Side-chain chemistry of a minibinder against L-ornithine N(alpha)-acyltransferase

An arginine on a target helix stood at the heart of this site, modelled against a tryptophan, a leucine, a phenylalanine and an aspartate of the binder. The target was L-ornithine N(alpha)-acyltransferase from Rhodobacterales, possibly a single domain of it, and the binder was a 69-residue helical miniprotein. All structures and binding effects described here were predicted by computer, and none is an experimental finding.

Target sequence: MQEAVLYKTRMAQTEADIQRAQALRAGLFYENVDEIVLDNDEFDHINHHVLIESVETGELLATFRFMHLPNGNEIEKCYSAQYYDLSRLKKYCEAMIEVGRFCLREDIRDPGLLRTAWTFLTTYVDENDISLMFGCSSFRGTDEDKYTDTFALLKERHLAPDVWRPCAKAGEVFRFADHLKDHKPVLKLASQNMPPLLRTYLTMGGWVSDHAVIDRALGTLHVFTGVEIGRIPQKRAQLLRNDADVVRA

Starting binder: MKSAEELLFEIFKDVYGDEETAKYWAELFLEDIKSKDKEKLYYLMAIFGFSESEELKEVFEKLGVDIDD

Predicted starting complex, target first:
Amino acid sequence: MQEAVLYKTRMAQTEADIQRAQALRAGLFYENVDEIVLDNDEFDHINHHVLIESVETGELLATFRFMHLPNGNEIEKCYSAQYYDLSRLKKYCEAMIEVGRFCLREDIRDPGLLRTAWTFLTTYVDENDISLMFGCSSFRGTDEDKYTDTFALLKERHLAPDVWRPCAKAGEVFRFADHLKDHKPVLKLASQNMPPLLRTYLTMGGWVSDHAVIDRALGTLHVFTGVEIGRIPQKRAQLLRNDADVVRA
Amino acid sequence: MKSAEELLFEIFKDVYGDEETAKYWAELFLEDIKSKDKEKLYYLMAIFGFSESEELKEVFEKLGVDIDD
Repeated sequence: MQEAVLYKTRMAQTEADIQRAQALRAGLFYENVDEIVLDNDEFDHINHHVLIESVETGELLATFRFMHLPNGNEIEKCYSAQYYDLSRLKKYCEAMIEVGRFCLREDIRDPGLLRTAWTFLTTYVDENDISLMFGCSSFRGTDEDKYTDTFALLKERHLAPDVWRPCAKAGEVFRFADHLKDHKPVLKLASQNMPPLLRTYLTMGGWVSDHAVIDRALGTLHVFTGVEIGRIPQKRAQLLRNDADVVRA
Repeated sequence: MKSAEELLFEIFKDVYGDEETAKYWAELFLEDIKSKDKEKLYYLMAIFGFSESEELKEVFEKLGVDIDD
């Protein structure tokens, strides 16, 4: 399908570009209480920012950021290291990216928008020999009981291998792998309450921490998520790369 | 004529190459489709592409799911 290119993707080049991304993030993370509110943090200036714009209108429709690390040596400088002890990943010897602040406009109901974002990531991964993609995957609210079956499923099938497993660091955590060790997940409930972006990572063979961080200030739970690129199922990886080829052409 | 469940299994068997993994994902995504959770359906379509999988489109039709709504 090479009919119409609806979206264009670019990396931010200016502070104004970054501020556009921050404004979209603020509109999605916070109620629109003030036009000048920007979602910013200290990591915005050590990340690359990706902007996905409407070809027709020039409007910003989606954004995400990523931090490229040549190996694990400086992983403690990433956003995730605020919450997780990533000392085991310091020994990771290949290139990696931390992906975060993944935001799409709520009024766009086009799967092609999300695929455009994944196409950029696939292209970047291939061109830069990235071997690990990681980040924090958020659940709405702080009530871990709402997600009992989802956490039980994560514990049973999707835990990080010991060699890379994040350890607890944040002050308040829910150690779901220990707490739910004897709980058999009900798949219907696990599916209903699984965040969709986390599900996407898991379909790529992704894995998670054995605990969730409770962030009461932001009103979320989150888990560390990692995807080893060489372990993505081949047909899945080919589908993502076919979309990248269409966009490039 | 294959059921929706059989079509999902075949889709994921093609993707993963392993029957146990295919069965796991087929069961999980079947629950998503039955729940009619619009956000999860949006992500499912983005990942697997409606135009790239006539079998997935047939699954939605067999289960009475309107993805345009």

That arginine was Arg199. The binder's second helix lay against it, the first reached the target's Pro233 to Arg236, and the third covered the target's Pro111, Leu114 and Pro196. Each variant was made from, and compared with, the best design so far, called the parent. Edited positions always belong to the binder.

The first edit was p.Tyr16His. Predicted verdict: a loss. On the first helix, tyrosine had touched the target's Pro233 and hydrogen-bonded to the backbone of its Thr203. Histidine kept only the proline contact, probably being too short to reach the backbone.

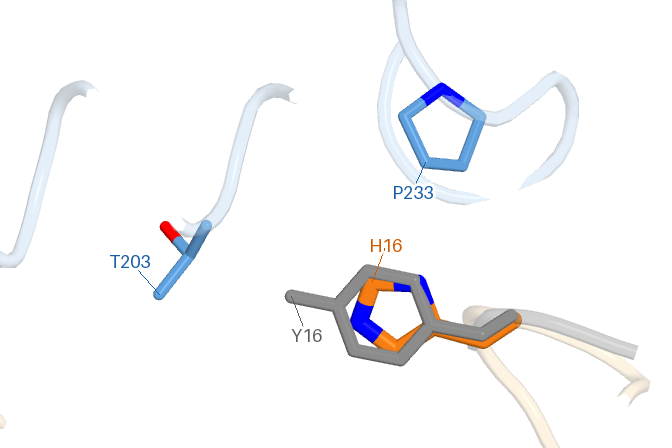
p.Tyr16His near the target's Thr203 and Pro233, with the old side chain gray, the new one orange and target residues blue. In every panel, a dashed line is a polar contact in that particular model; the discussion ignores those that don't recur across predictions.

The predicted affinity of the variant with p.Glu31Lys and p.Tyr43Leu came out behind the parent's. Glu31 had rested against the target's Lys188, whereas lysine, sharing its charge, found no lasting partner. Leu43 kept the tyrosine's contacts with the target's Leu114 and Pro196 but missed Leu197. The binder also shifted, shedding first-helix contacts. Either edit could have been responsible.

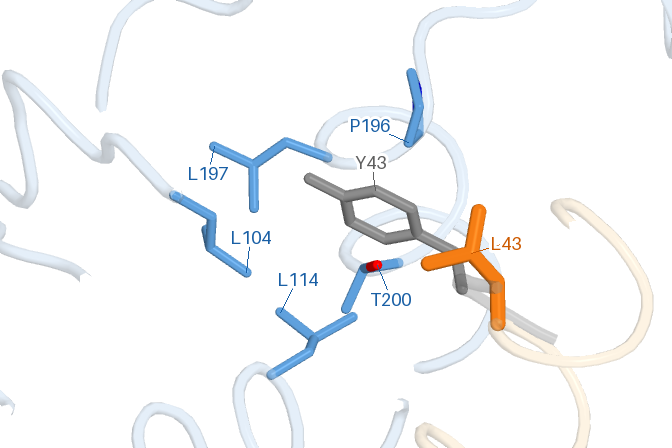
p.Tyr43Leu with the target's Leu114, Pro196 and Leu197.

Following p.Tyr16Asn and p.Trp25Lys, the target was expected to be bound far worse than by the parent. The binder could not be placed reliably. Trp25, on the second helix, had nestled among the target's His158, Arg199, Leu202 and Thr203. Lysine offered no ring and would bring positive charge near the arginine, although shortening Tyr16 may also have mattered.

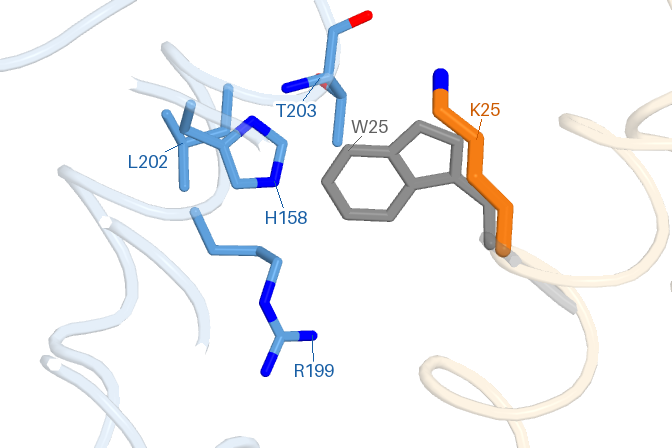
p.Trp25Lys laid onto the earlier pose, with the target's His158, Arg199, Leu202 and Thr203.

With p.Trp25Gln and p.Ala46Trp, the modelled hold on the target was much looser than the parent's. Again no dependable arrangement emerged. The pair removed a large ring from one contact and added one where alanine had fitted against the target's Pro111 and Leu114, so both a gap and crowding were plausible.

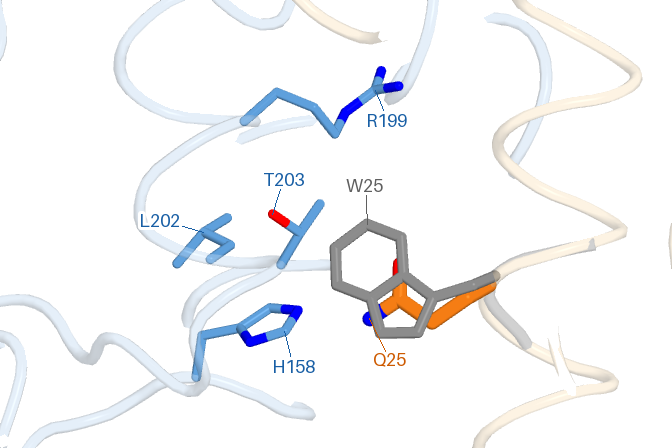
p.Trp25Gln superimposed on the earlier pose, among the target's His158, Arg199, Leu202 and Thr203.

Next came p.Val15Leu with p.Tyr42Phe, giving a predicted tighter binder than the parent. Position 15 traded the target's Arg236 for Lys235. On the third helix, Phe42 gave up a hydrogen bond to the backbone of the target's Asp110 but added Leu104 and Leu114 to its contacts, nonpolar neighbors suited to a bare ring. Neither edit could be credited alone. This variant became the parent.

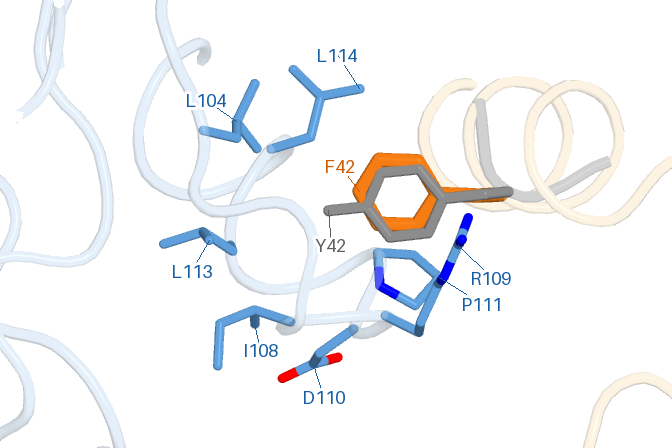
p.Tyr42Phe beside the target's Leu104, Asp110, Pro111 and Leu114.

Placed in the new parent, p.Asp14Glu left predicted binding about where it was. Aspartate had formed a salt bridge with the target's Lys235, which the longer glutamate only grazed. That bridge apparently contributed little, and the parent was retained.

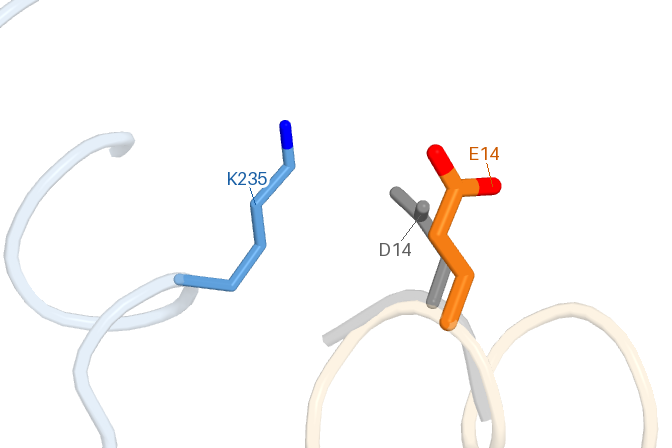
p.Asp14Glu beside the target's Lys235.

The edit p.Trp25His was evaluated alone. Predicted verdict: a large loss. No trustworthy pose was found. Histidine is aromatic, but smaller and more polar than tryptophan. Together with the lysine and glutamine variants, this suggested that the space between the target's His158 and Leu202 needed a broad, largely nonpolar ring.

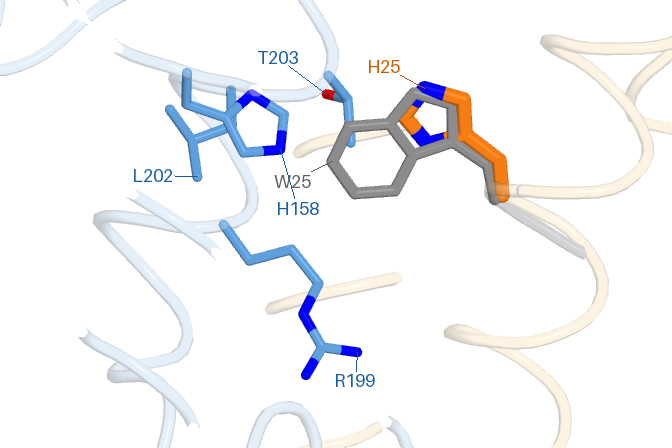
p.Trp25His overlaid on the earlier pose, with the target's His158, Arg199, Leu202 and Thr203.

The computed affinity of the p.Tyr24Glu variant fell far behind the parent's. Tyr24, also on the second helix, had lain against the target's Leu153, Arg157 and His158, hydrogen-bonding to the histidine. Glutamate reached only Arg157, forming a salt bridge that seemingly could not replace the ring and its hydroxyl.

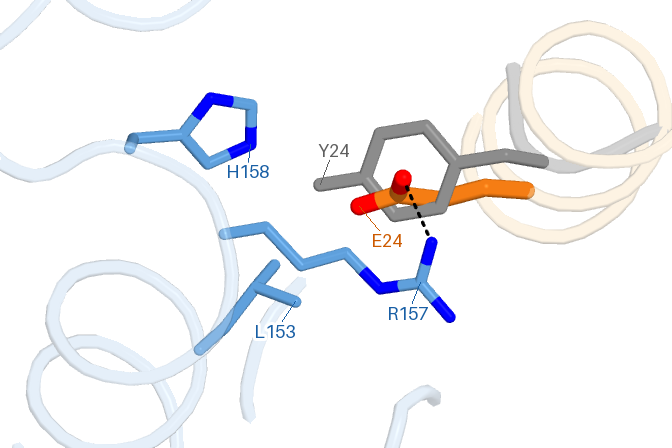
p.Tyr24Glu facing the target's Leu153, Arg157 and His158.

After p.Asp14Met and p.Tyr24Ala, the target was predicted to be bound much worse than by the parent. The binder had no credible placement. Methionine could not form a salt bridge with the target's Lys235, and alanine lacked the tyrosine's ring. The earlier single edits made position 24 the likelier cause.

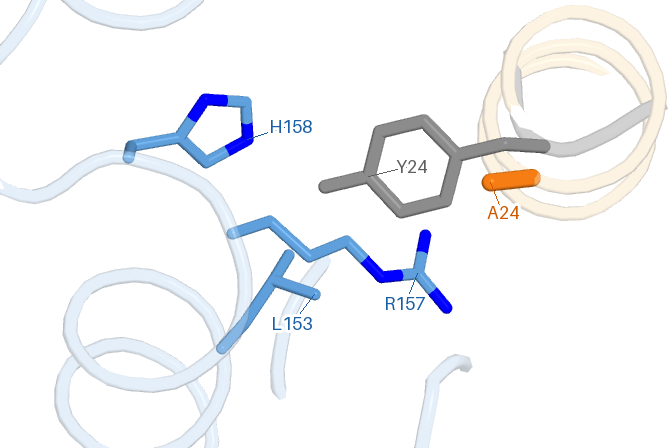
p.Tyr24Ala with the target's Leu153, Arg157 and His158.

For p.Glu31Gly with p.Glu39Met, the modelled grip was looser than the parent's. The glutamates had touched the target's Lys188 and Pro196, respectively, and neither replacement kept a stable contact. Removing two acids near a basic surface may have hurt, as may putting flexible glycine into a helix.

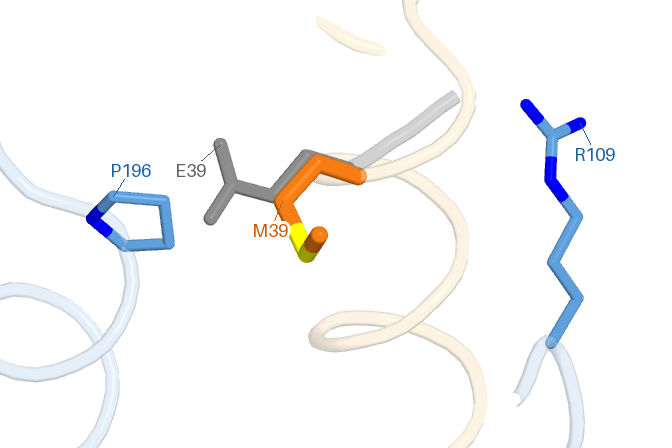
p.Glu39Met near the target's Arg109 and Pro196.

The edit under evaluation was then p.Tyr24Phe, and the result was a predicted weaker binder than the parent. The ring still met the target's Leu153 and Arg157, but contact with His158 went, hydrogen bond included. So did a hydrogen bond from the binder's Leu28 backbone to the target's Ser191. Since glutamate had cost more, ring and hydroxyl both appeared to contribute.

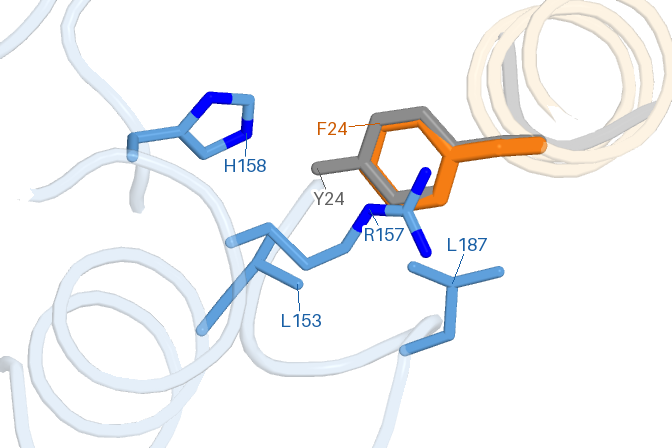
p.Tyr24Phe among the target's Leu153, Arg157, His158 and Leu187.

Introduced together, p.Asp14Glu and p.Phe42Arg left computed binding roughly unchanged. This time Glu14 kept the salt bridge to the target's Lys235. Arg42 abandoned the ring's packing and merely brushed the target's Pro111, while other contacts rearranged. Position 42 thus seemed tolerant, but the edits were not kept.

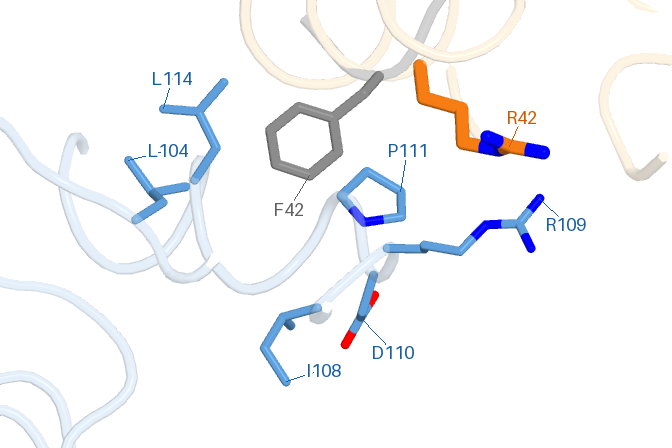
p.Phe42Arg near the target's Leu104, Arg109, Pro111 and Leu114.

Another variant combined p.Lys40Ala and p.Phe48Trp. Predicted verdict: a loss. Despite lying near the like-charged Arg199, Lys40 had hydrogen-bonded to the target's backbone at Ser191 and Gln192, which alanine's side chain could not do. Trp48 lost phenylalanine's faint contact with the target's Leu239. The missing hydrogen bonds were a plausible cause, though not an isolated one.

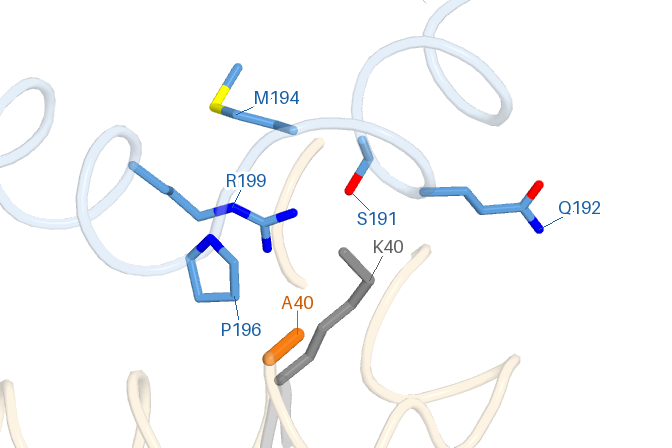
p.Lys40Ala with the target's Ser191, Gln192 and Arg199.

With p.Leu15Glu and p.Ala46Tyr, predicted affinity trailed the parent's. Glu15 exchanged packing against the target's Lys235 for a salt bridge with Arg236, and Tyr46 reached beyond the target's Leu114 to Arg115 and Trp118. However, the binder's Met45 and Ile47 each lost a contact, so the bulkier ring may have disturbed its neighbors.

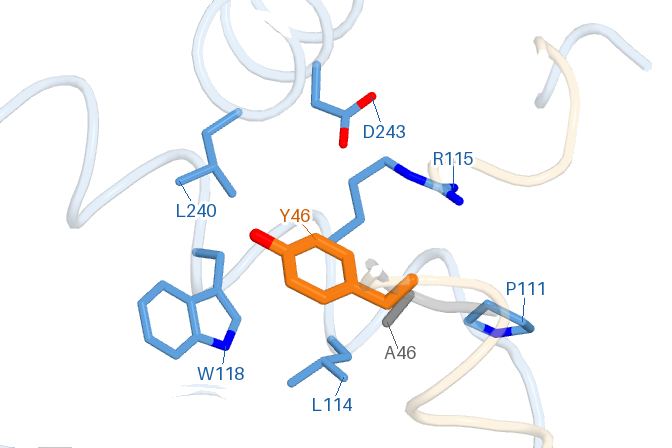
p.Ala46Tyr against the target's Leu114, Arg115 and Trp118.

Following p.Phe50Tyr, the target was expected to be bound better than by the parent. In a binder loop, phenylalanine had touched the target's Arg115 and Asp243, whereas the more polar tyrosine made no persistent contact. Meanwhile the binder's Ala46 and Ile47 gained contact with the target's Trp118. The benefit may therefore have been indirect, through a reseating of the third helix. This variant became the parent.

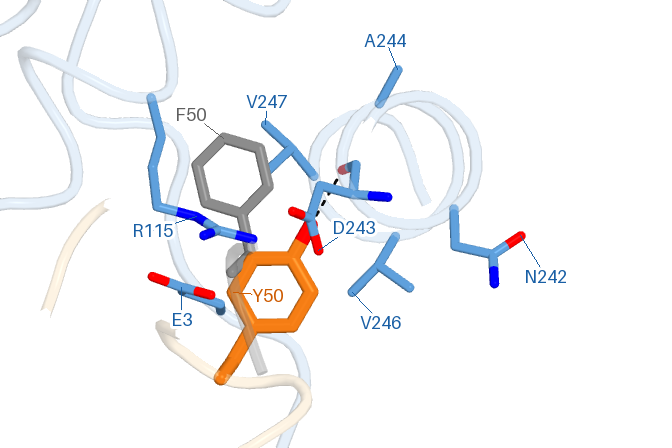
p.Phe50Tyr near the target's Arg115 and Asp243.

With p.Phe42Val and p.Phe48Leu, the modelled hold was firmer than the parent's. Val42 kept the target's Arg109 and Pro111 but released Asp110 and Leu114. Leu48, like its predecessor, scarcely reached the target. These reduced contacts did not explain the gain. Both edits were carried into a new parent.

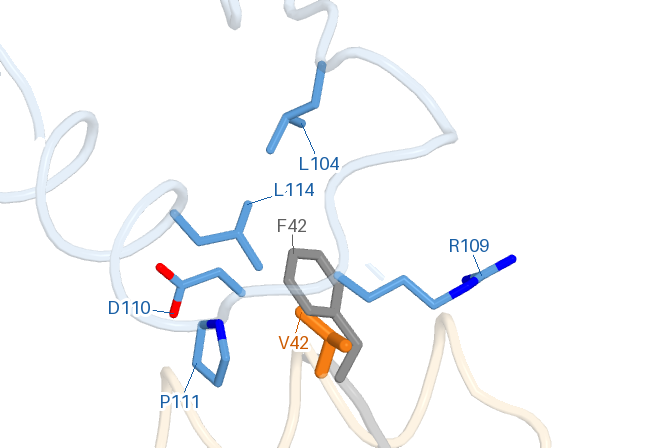
p.Phe42Val with the target's Arg109, Asp110, Pro111 and Leu114.

Evaluation of p.Tyr24Gln gave a binder predicted to be far weaker than the parent. Glutamine held none of the tyrosine's contacts, the binder moved, and its Leu28 lost the target's Ser191 hydrogen bond and Arg199 packing. Hydrogen-bonding capacity without a ring was apparently insufficient.

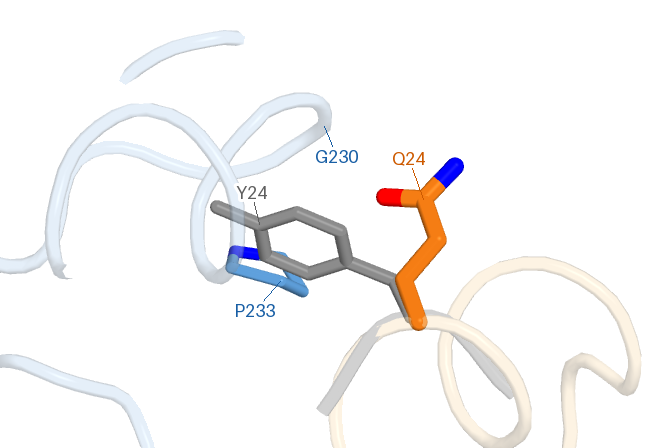
p.Tyr24Gln with the old binder laid onto the new pose, near the target's Gly230 and Pro233.

The best design overall carried p.Val15Leu, p.Tyr42Val, p.Phe48Leu and p.Phe50Tyr. It was predicted to bind far better than the starting design, with a confidently modelled interface.

Final binder: MKSAEELLFEIFKDLYGDEETAKYWAELFLEDIKSKDKEKLVYLMAILGYSESEELKEVFEKLGVDIDD

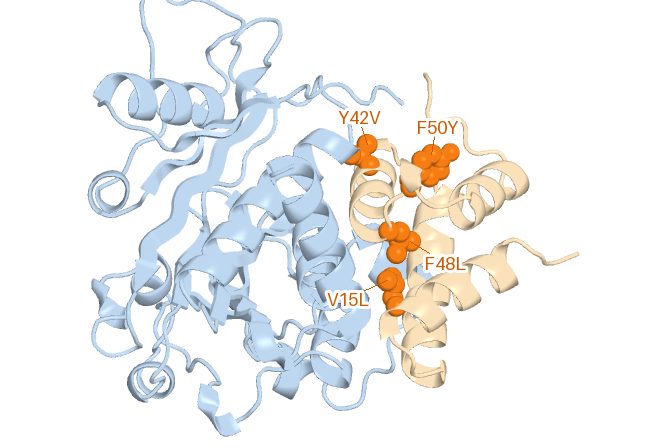
The final complex, with the target pale blue, the binder pale orange and side chains differing from the start as orange spheres.

Above all, the predictions favored two aromatic residues on the binder's second helix: Trp25 between the target's His158 and Leu202, and Tyr24 with its ring on the target's Leu153 and Arg157 and its hydroxyl at His158. They also favored Tyr16, long enough to reach the target's backbone. The binder's Leu28, Phe29 and Asp32 surrounded Arg199, but were never varied.

On evidence from paired edits only, the predictions supported acids at binder positions 31 and 39, lysine at 40, tyrosine at 43 and a small residue at 46. Positions 14 and 42 were more forgiving, and the best design had leucine at 15 and 48, valine at 42 and tyrosine at 50. The changes most clearly disfavored were shrinking the central rings or trading them for polar or charged side chains, even when a new salt bridge resulted.